# Reading the interface of a minibinder against an OsmC-like protein

The starting design is a 72-residue, four-helix minibinder that lays its second helix across a mostly helical patch of the target, an OsmC-like protein. All structures and binding outcomes here are computed, not measured.

Target: MGINNIMVYSKVVLSNKNYFATAKMKAHSVFIDIPKSEGGGDTGPTPVAYLLTAIGGCVAMTLRMYAERKNWEVGKITVNVAQLEDEDGFYLSEEISFEKEITVKQKERLLFFAGKCPVARMVKGETRTTSKII

Starting binder: SESIPEALDRFLAEIAVTEDAGEFRKLTSDGIFLIKQLIRAGDYESAYDTAERFYGRTGNQETLNIVRKLEQ

Here is the predicted structure of the unmutated complex.
């Protein structure tokens, strides 16, 4: 960590004999695993599933924040995130729906801001990564 | 696809040339929202720079409040 402040933190510990891992994030904990067909225990979501979940959560919260700023009543926000493949390779698909009726113009504005959240920046490569063994 | 800094630069350019008060207000408000997303991402340097540029171009009090908060 050097001279940089810790802004968000996750400690992941993989068990010594399998692919079961726990992650601690302040007061919260989750399990991580892989499918049995890949040699895991299937006792928690995969790392990819967590990434897709982080994207969906960040998009939903960003859209809630924007709707609140505009005083738009949109109700519950649902974001379905999938990893898909086409002839150009793998891509991520986000399907967004709102509980309440909204106008075409509201949809256009919300869609623009859906890609403008902190996690979207990370996925698009706008954040550096460093590594070291200590 | 357009990054947040690229969108903010485009908003500032459009603000400089628009003669429509409604468009000016919309671009300013949407720009502030994007600056707040930079803050959520922890990119305080970009947020500060852009908030300062928006204040200089628009005189908008919310952008000045962001600048002052980030100076702390």
């Amino acid at each position: 960590m050097g001279i940089n402040n810790i802004m968000v933190y996750s400690k992941v510990v993989l068990s010594n004999k399998n692919y079961f891992a726990t992650a601690k994030m302040k007061a919260h904990s989750v399990f991580i695993d892989i499918p049995k067909s890949e040699g895991g225990g299937d006792t928690g979501p995969t790392p990819v599933a967590y990434l897709l979940t982080a994207i969906g959560g960040c998009v939903a919260m960003t859209l809630r924040m924007y709707a609140e700023r505009k005083n738009w009543e949109v109700g519950k926000i649902t974001v379905n995130v999938a990893q898909l493949e086409d002839e150009d390779g793998f891509y991520l698909s986000e399907e967004i729906s709102f509980e309440k009726e909204i106008t075409v113009k509201q949809k256009e504005r919300l869609l623009f801001f859906a890609g403008k959240c902190p996690v979207a920046r990370m996925v698009k490569g706008e954040t550096r990564t460093t590594s070291k063994i200590i | 696809s357009e990054s947040i800094p690229e969108a903010l630069d485009r908003f500032l350019a459009e603000i400089a040339v628009t003669e429509d008060a409604g468009e000016f207000r919309k671009l300013t408000s949407d720009g502030i929202f994007l600056i707040k997303q930079l803050i959520r991402a922890g990119d305080y340097e970009s947020a500060y720079d852009t908030a300062e540029r928006f204040y200089g171009r628009t005189g908008n009090q919310e952008t000045l409040n962001i600048v002052r908060k980030l100076e702390q």

On helix 2, binder F33 nestles among target T62, M65, Y66, R69 and F113, while binder R40 reaches target T62, M65 and P118. Helix 1 leans on target F112, K116 and R121. Each variant is compared with the baseline, meaning the best design so far, and its swaps carry forward only if it becomes the new baseline.

## Helix 2 and its flanks

The first variant is F33Y/Q37S. Binder F33 fills the site just described, and Q37 only grazes target T62, K116 and P118. The predicted result for binding is a large loss against the baseline. No reliable pose emerges, so there are no new contacts to read. The tyrosine hydroxyl may be hard to accommodate, but Q37S could also be responsible.

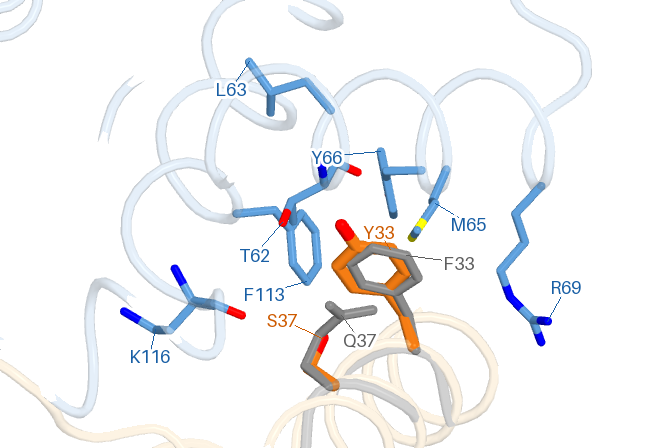
F33Y/Q37S is overlaid on the earlier pose near target T62, M65, Y66, R69 and F113, with old side chains gray, new ones orange and target residues blue. In every panel, a dashed line is a polar contact in that particular model; the description keeps to bonds found in a majority of the models.

I4L/Y44W/E62I changes the periphery, where binder I4 rests on target K116 and R121, Y44 on target M7, and E62 forms a salt bridge with target R69. Relative to the baseline, the modelled interaction is much weaker. The binder cannot be placed with confidence. Removing a charge pair while reshaping two packing side chains is a plausible cause.

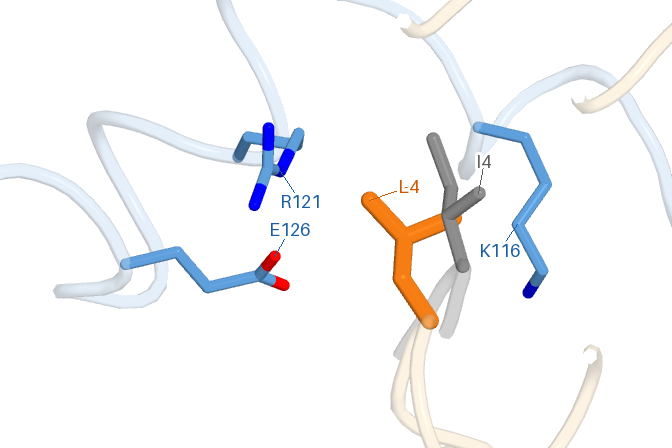
I4L is overlaid on the earlier pose beside target K116, R121 and E126.

S29D replaces a helix 2 serine that hydrogen-bonds to target R69. The predicted change in binding is an increase, making this the new baseline. Binder D29 lies against target R69 and forms salt bridges with both it and K70, and binder D30 also gains a bridge to that lysine. The swap stands alone, so it earns the credit, probably because a carboxylate suits two adjacent positive side chains better than a hydroxyl does.

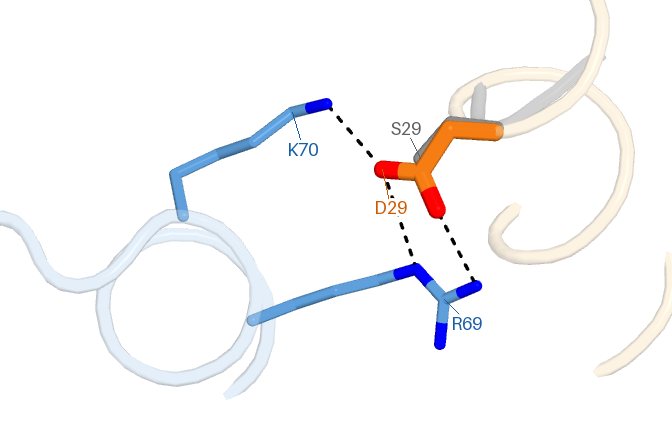
S29D is shown with target R69 and K70.

In K36D/Q37S/R40Q, binder K36 starts near the like-charged target R69, Q37 makes only glancing contacts, and R40 hydrogen-bonds to target T62 while lying on M65 and P118. With these swaps, the binder is expected to bind far worse. No dependable pose remains. Any relief of repulsion at position 36 may be outweighed by losing arginine's reach or shortening Q37.

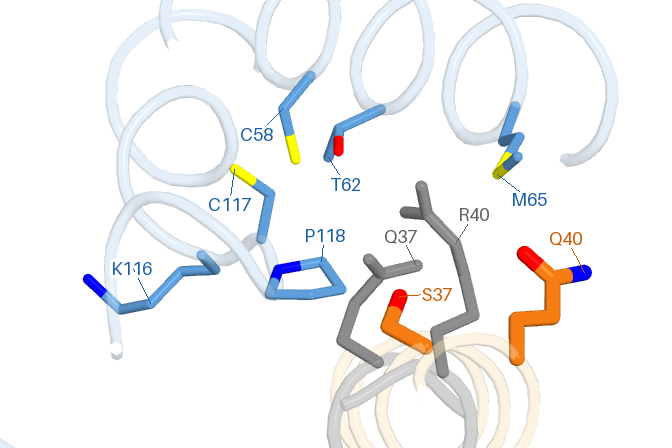
R40Q and Q37S are overlaid on the earlier pose near target T62, M65, K116 and P118.

## Helix 1 and the charged rim

P5E/A7V/Y44F alters binder P5, which has no steady contact, A7, which brushes target F112 and K116, and Y44, which rests on target M7. Computed binding shows a gain, and all three swaps join the baseline. Binder E5 forms a salt bridge with target R121, and V7 settles against target F112 as binder F11 loses its packing there. Binder F44 has no steady contact in this model. The new charge pair and the larger nonpolar group at position 7 may both help, though neither is isolated.

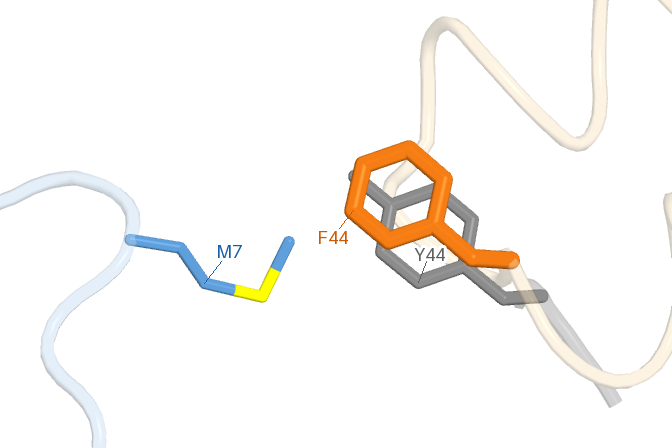
Y44F is shown with target M7.

E5D/Q37D/E62N changes the binder's salt bridges from E5 to target R121 and from E62 to target R69, along with the lightly engaged Q37. The predicted interaction becomes much weaker than the baseline's, with no trustworthy pose. Aspartate has less reach than glutamate, asparagine has no charge, and an acid at position 37 might be partly buried. Any of these could contribute.

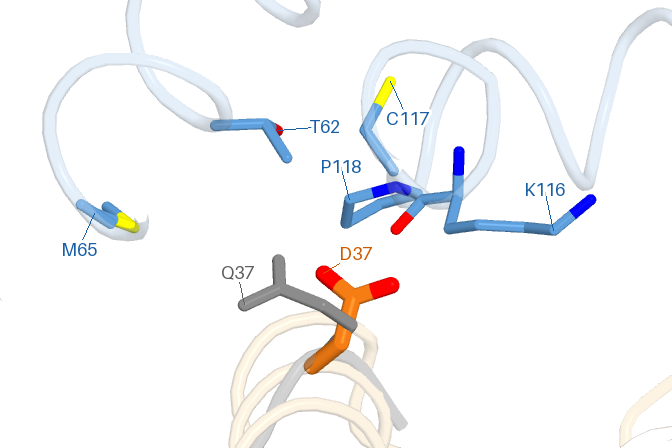
Q37D is overlaid on the earlier pose near target T62, M65, K116 and P118.

In K26E/T50Y, binder K26 lies against target R109 despite their shared positive charge, while T50 on helix 3 has no steady target contact. Predicted binding goes up, and both swaps are kept. Binder E26 retains the packing and adds a salt bridge to target R109, while Y50 stays off the target. Turning repulsion into attraction is the likeliest explanation, although an indirect effect of the tyrosine is possible.

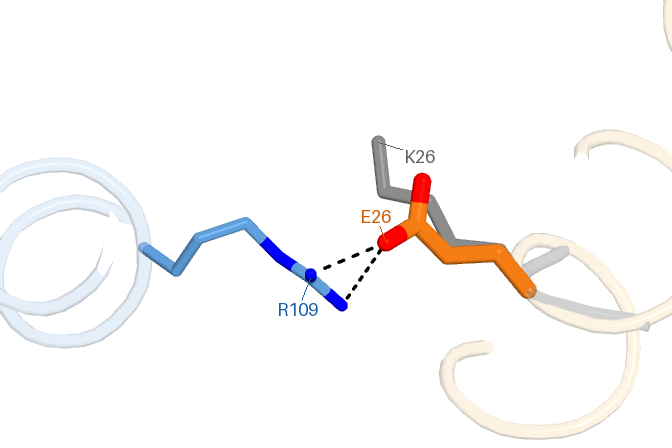
K26E is shown with target R109.

## The middle and far end of helix 2

F33D/R40N replaces the binder's central aromatic ring and the arginine that contacts target T62, M65 and P118. If these swaps are made, the model says the binder binds far worse. It finds no convincing placement. Aspartate would put a charge against largely nonpolar surface, and asparagine is probably too short to stand in for arginine.

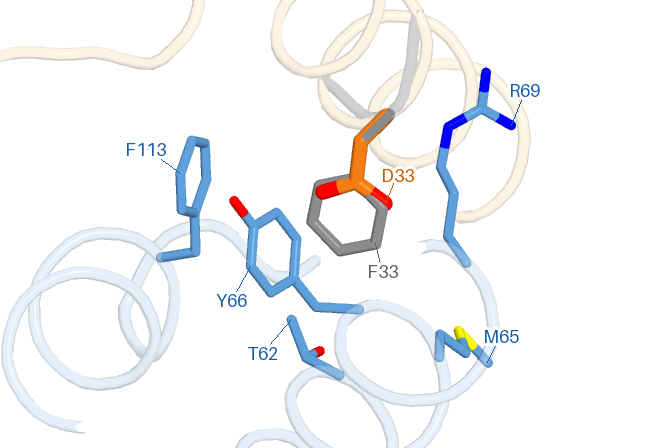
F33D is overlaid on the earlier pose among target T62, M65, Y66, R69 and F113.

I32M/L38E/G42R involves binder I32, which leans on target R69, plus L38 and the loop residue G42, which skim target R121 and M7 respectively. The outcome is a large loss in predicted binding. Binder M32 hardly reaches target R69, E38 still only skims target R121, and R42 rests on target M7. Binder E5 also ends up near the like-charged target E126. Poorer packing may matter, as may strain within the binder from losing a leucine and a loop glycine.

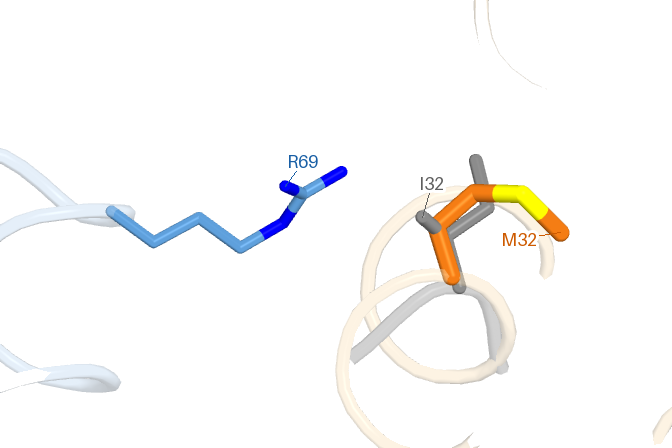
I32M is shown with target R69.

F33W/R40D returns to the binder pair that shares target T62 and M65. Compared with the baseline, the computed interaction is much weaker, and the pose is uncertain. Tryptophan may be too bulky for the site, but replacing a long positive side chain with a short negative one could be enough by itself.

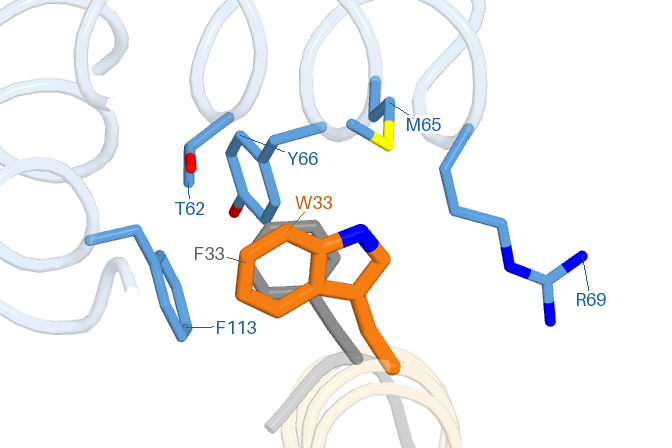
F33W is shown with target T62, M65, Y66, R69 and F113.

E5K/Q37Y/A41G changes binder E5, paired with target R121, the loosely touching Q37, and A41, which sits on target P118. Predicted binding drops steeply. Binder K5 has no steady contact, and G41 only brushes target M7. Binder Y37 hydrogen-bonds to target T62 and presses against it, K116, C117 and P118. Meanwhile, binder F33 loses target T62, and R40 loses both its hydrogen bond and its packing against target P118. The tyrosine seems to gain contacts at its neighbors' expense, though the other swaps remove contacts too.

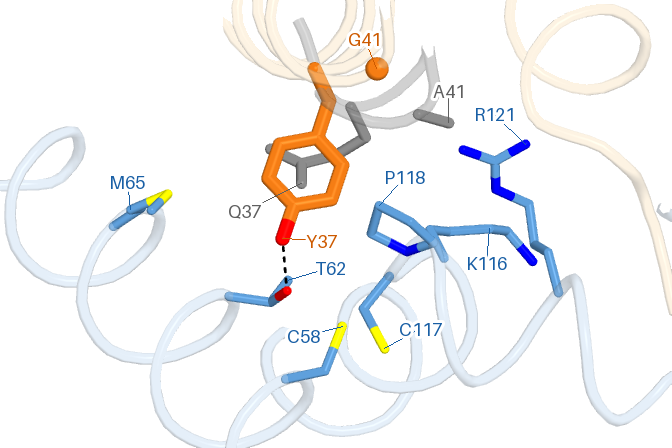
Q37Y and A41G are shown with target T62, K116, C117 and P118.

E26N/R40H/F44N replaces binder E26, paired with target R109, R40, bonded to target T62, and F44, which rests on target M7 in the current baseline. This variant is expected to bind worse. Neither asparagine holds a steady contact, and binder H40 keeps only target P118. Binder Q37 gains a hydrogen bond to the backbone of target K116, while binder E5 approaches the negative target E126. The lost interactions apparently outweigh the new bond.

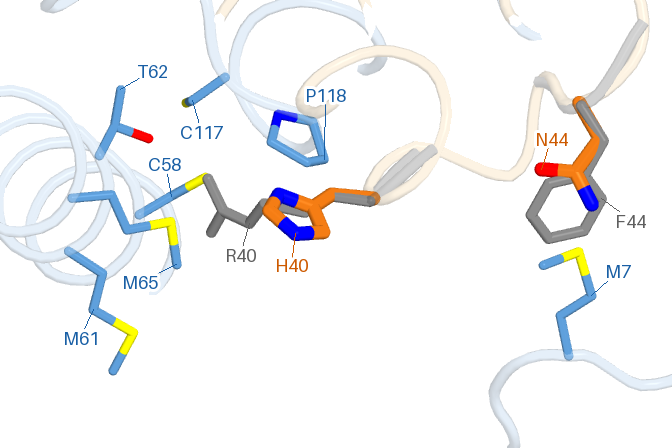
R40H and F44N are shown with target M7, T62, M65 and P118.

R40P changes only the binder arginine that spans target T62, M65 and P118. The modelled result is a large loss of binding. Binder P40 keeps just target P118, and binder L38 now lies against target R121. Losing arginine's reach and hydrogen bond would fit every variant at this position, although proline may also distort the end of helix 2.

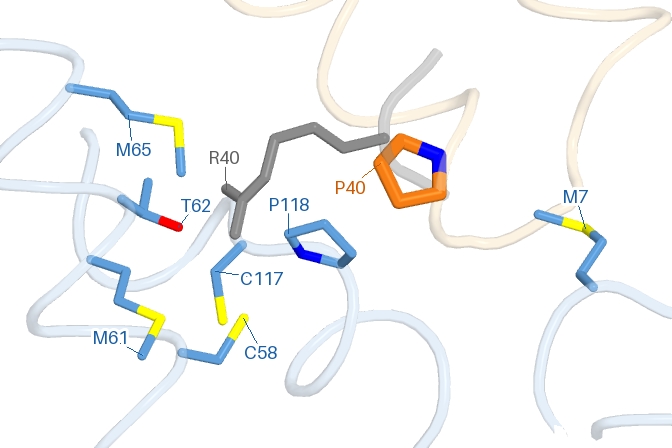
R40P is shown with target T62, M65 and P118.

In V7M/I32V/F33K, binder V7 starts on target F112, I32 on target R69, and F33 in its central site. The predicted interaction is far weaker than the baseline's, and no credible pose is found. Lysine gives up the ring and would bring positive charge near target R69. A preference for phenylalanine fits all the variants at position 33, but each carries other swaps.

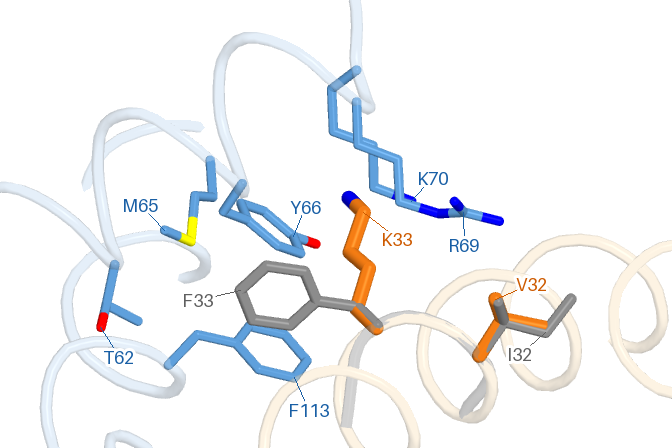
F33K and I32V are overlaid on the earlier pose near target M65, Y66, R69 and F113.

## The edges of the interface

R25D/S46K/V67I changes binder residues on helices 2, 3 and 4, none in steady contact with the target. Computed binding increases, and all three enter the baseline. Binder D25 and I67 remain off the target, and K46 sits near the like-charged target R121. The contacts do not explain this gain.

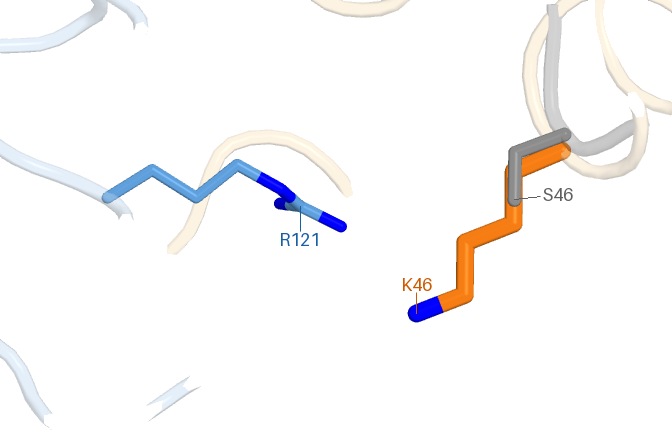
S46K is shown with target R121.

F11Y/I32T/L38Y alters binder F11 and L38, which graze target F112 and R121 respectively, and I32, which leans on target R69. With these swaps, the binder is predicted to bind worse. Binder Y11 skims target F112 and F113, T32 still meets target R69, and Y38 rests on target R121. The contacts offer no clear cause, though making three hydrophobic positions more polar might unsettle the binder's own packing.

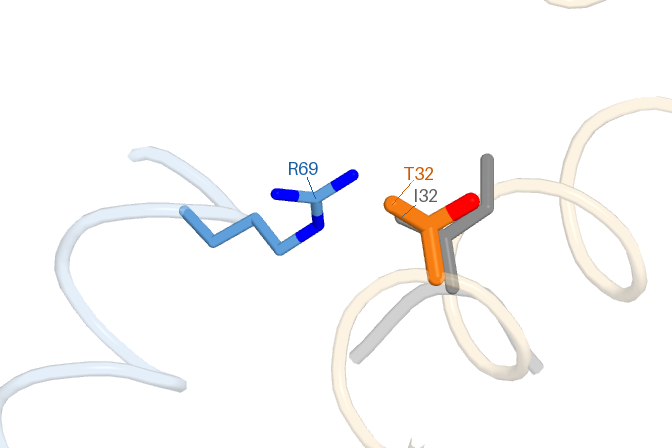
I32T is shown with target R69.

## What this target wants from a binder

The best design overall carries P5E/A7V/R25D/K26E/S29D/Y44F/S46K/T50Y/V67I. It is predicted to bind far better than the start, and its interface is modelled with confidence.

Final binder: SESIEEVLDRFLAEIAVTEDAGEFDELTDDGIFLIKQLIRAGDFEKAYDYAERFYGRTGNQETLNIIRKLEQ

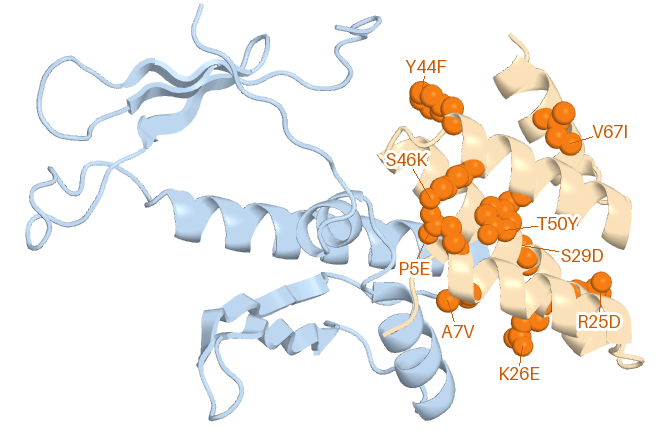
The whole final complex has the target in pale blue, the binder in pale orange and side chains that differ from the start as orange spheres.

The predictions favor a binder whose helix 2 carries the interface, with phenylalanine at 33 against target M65, Y66 and F113, and arginine at 40 reaching target T62 and P118. The best design surrounds these with nonpolar I32, L34 and A41, keeps glutamine at 37, and packs I4, V7 and F44 along the edges.

Around that core, the predictions favor acids facing the target's positive rim. Binder D29, D30 and E62 serve target R69 and K70 between them, binder E26 and D30 meet target R109, and binder E5 and D43 meet target R121. Only the benefit of D29 is shown in isolation.

The models argue against replacing binder R40. With less certainty, because the swaps come in groups, they also disfavor replacing F33 or I32, putting a small, acidic or bulky residue at 37, and giving up the rim's salt bridges.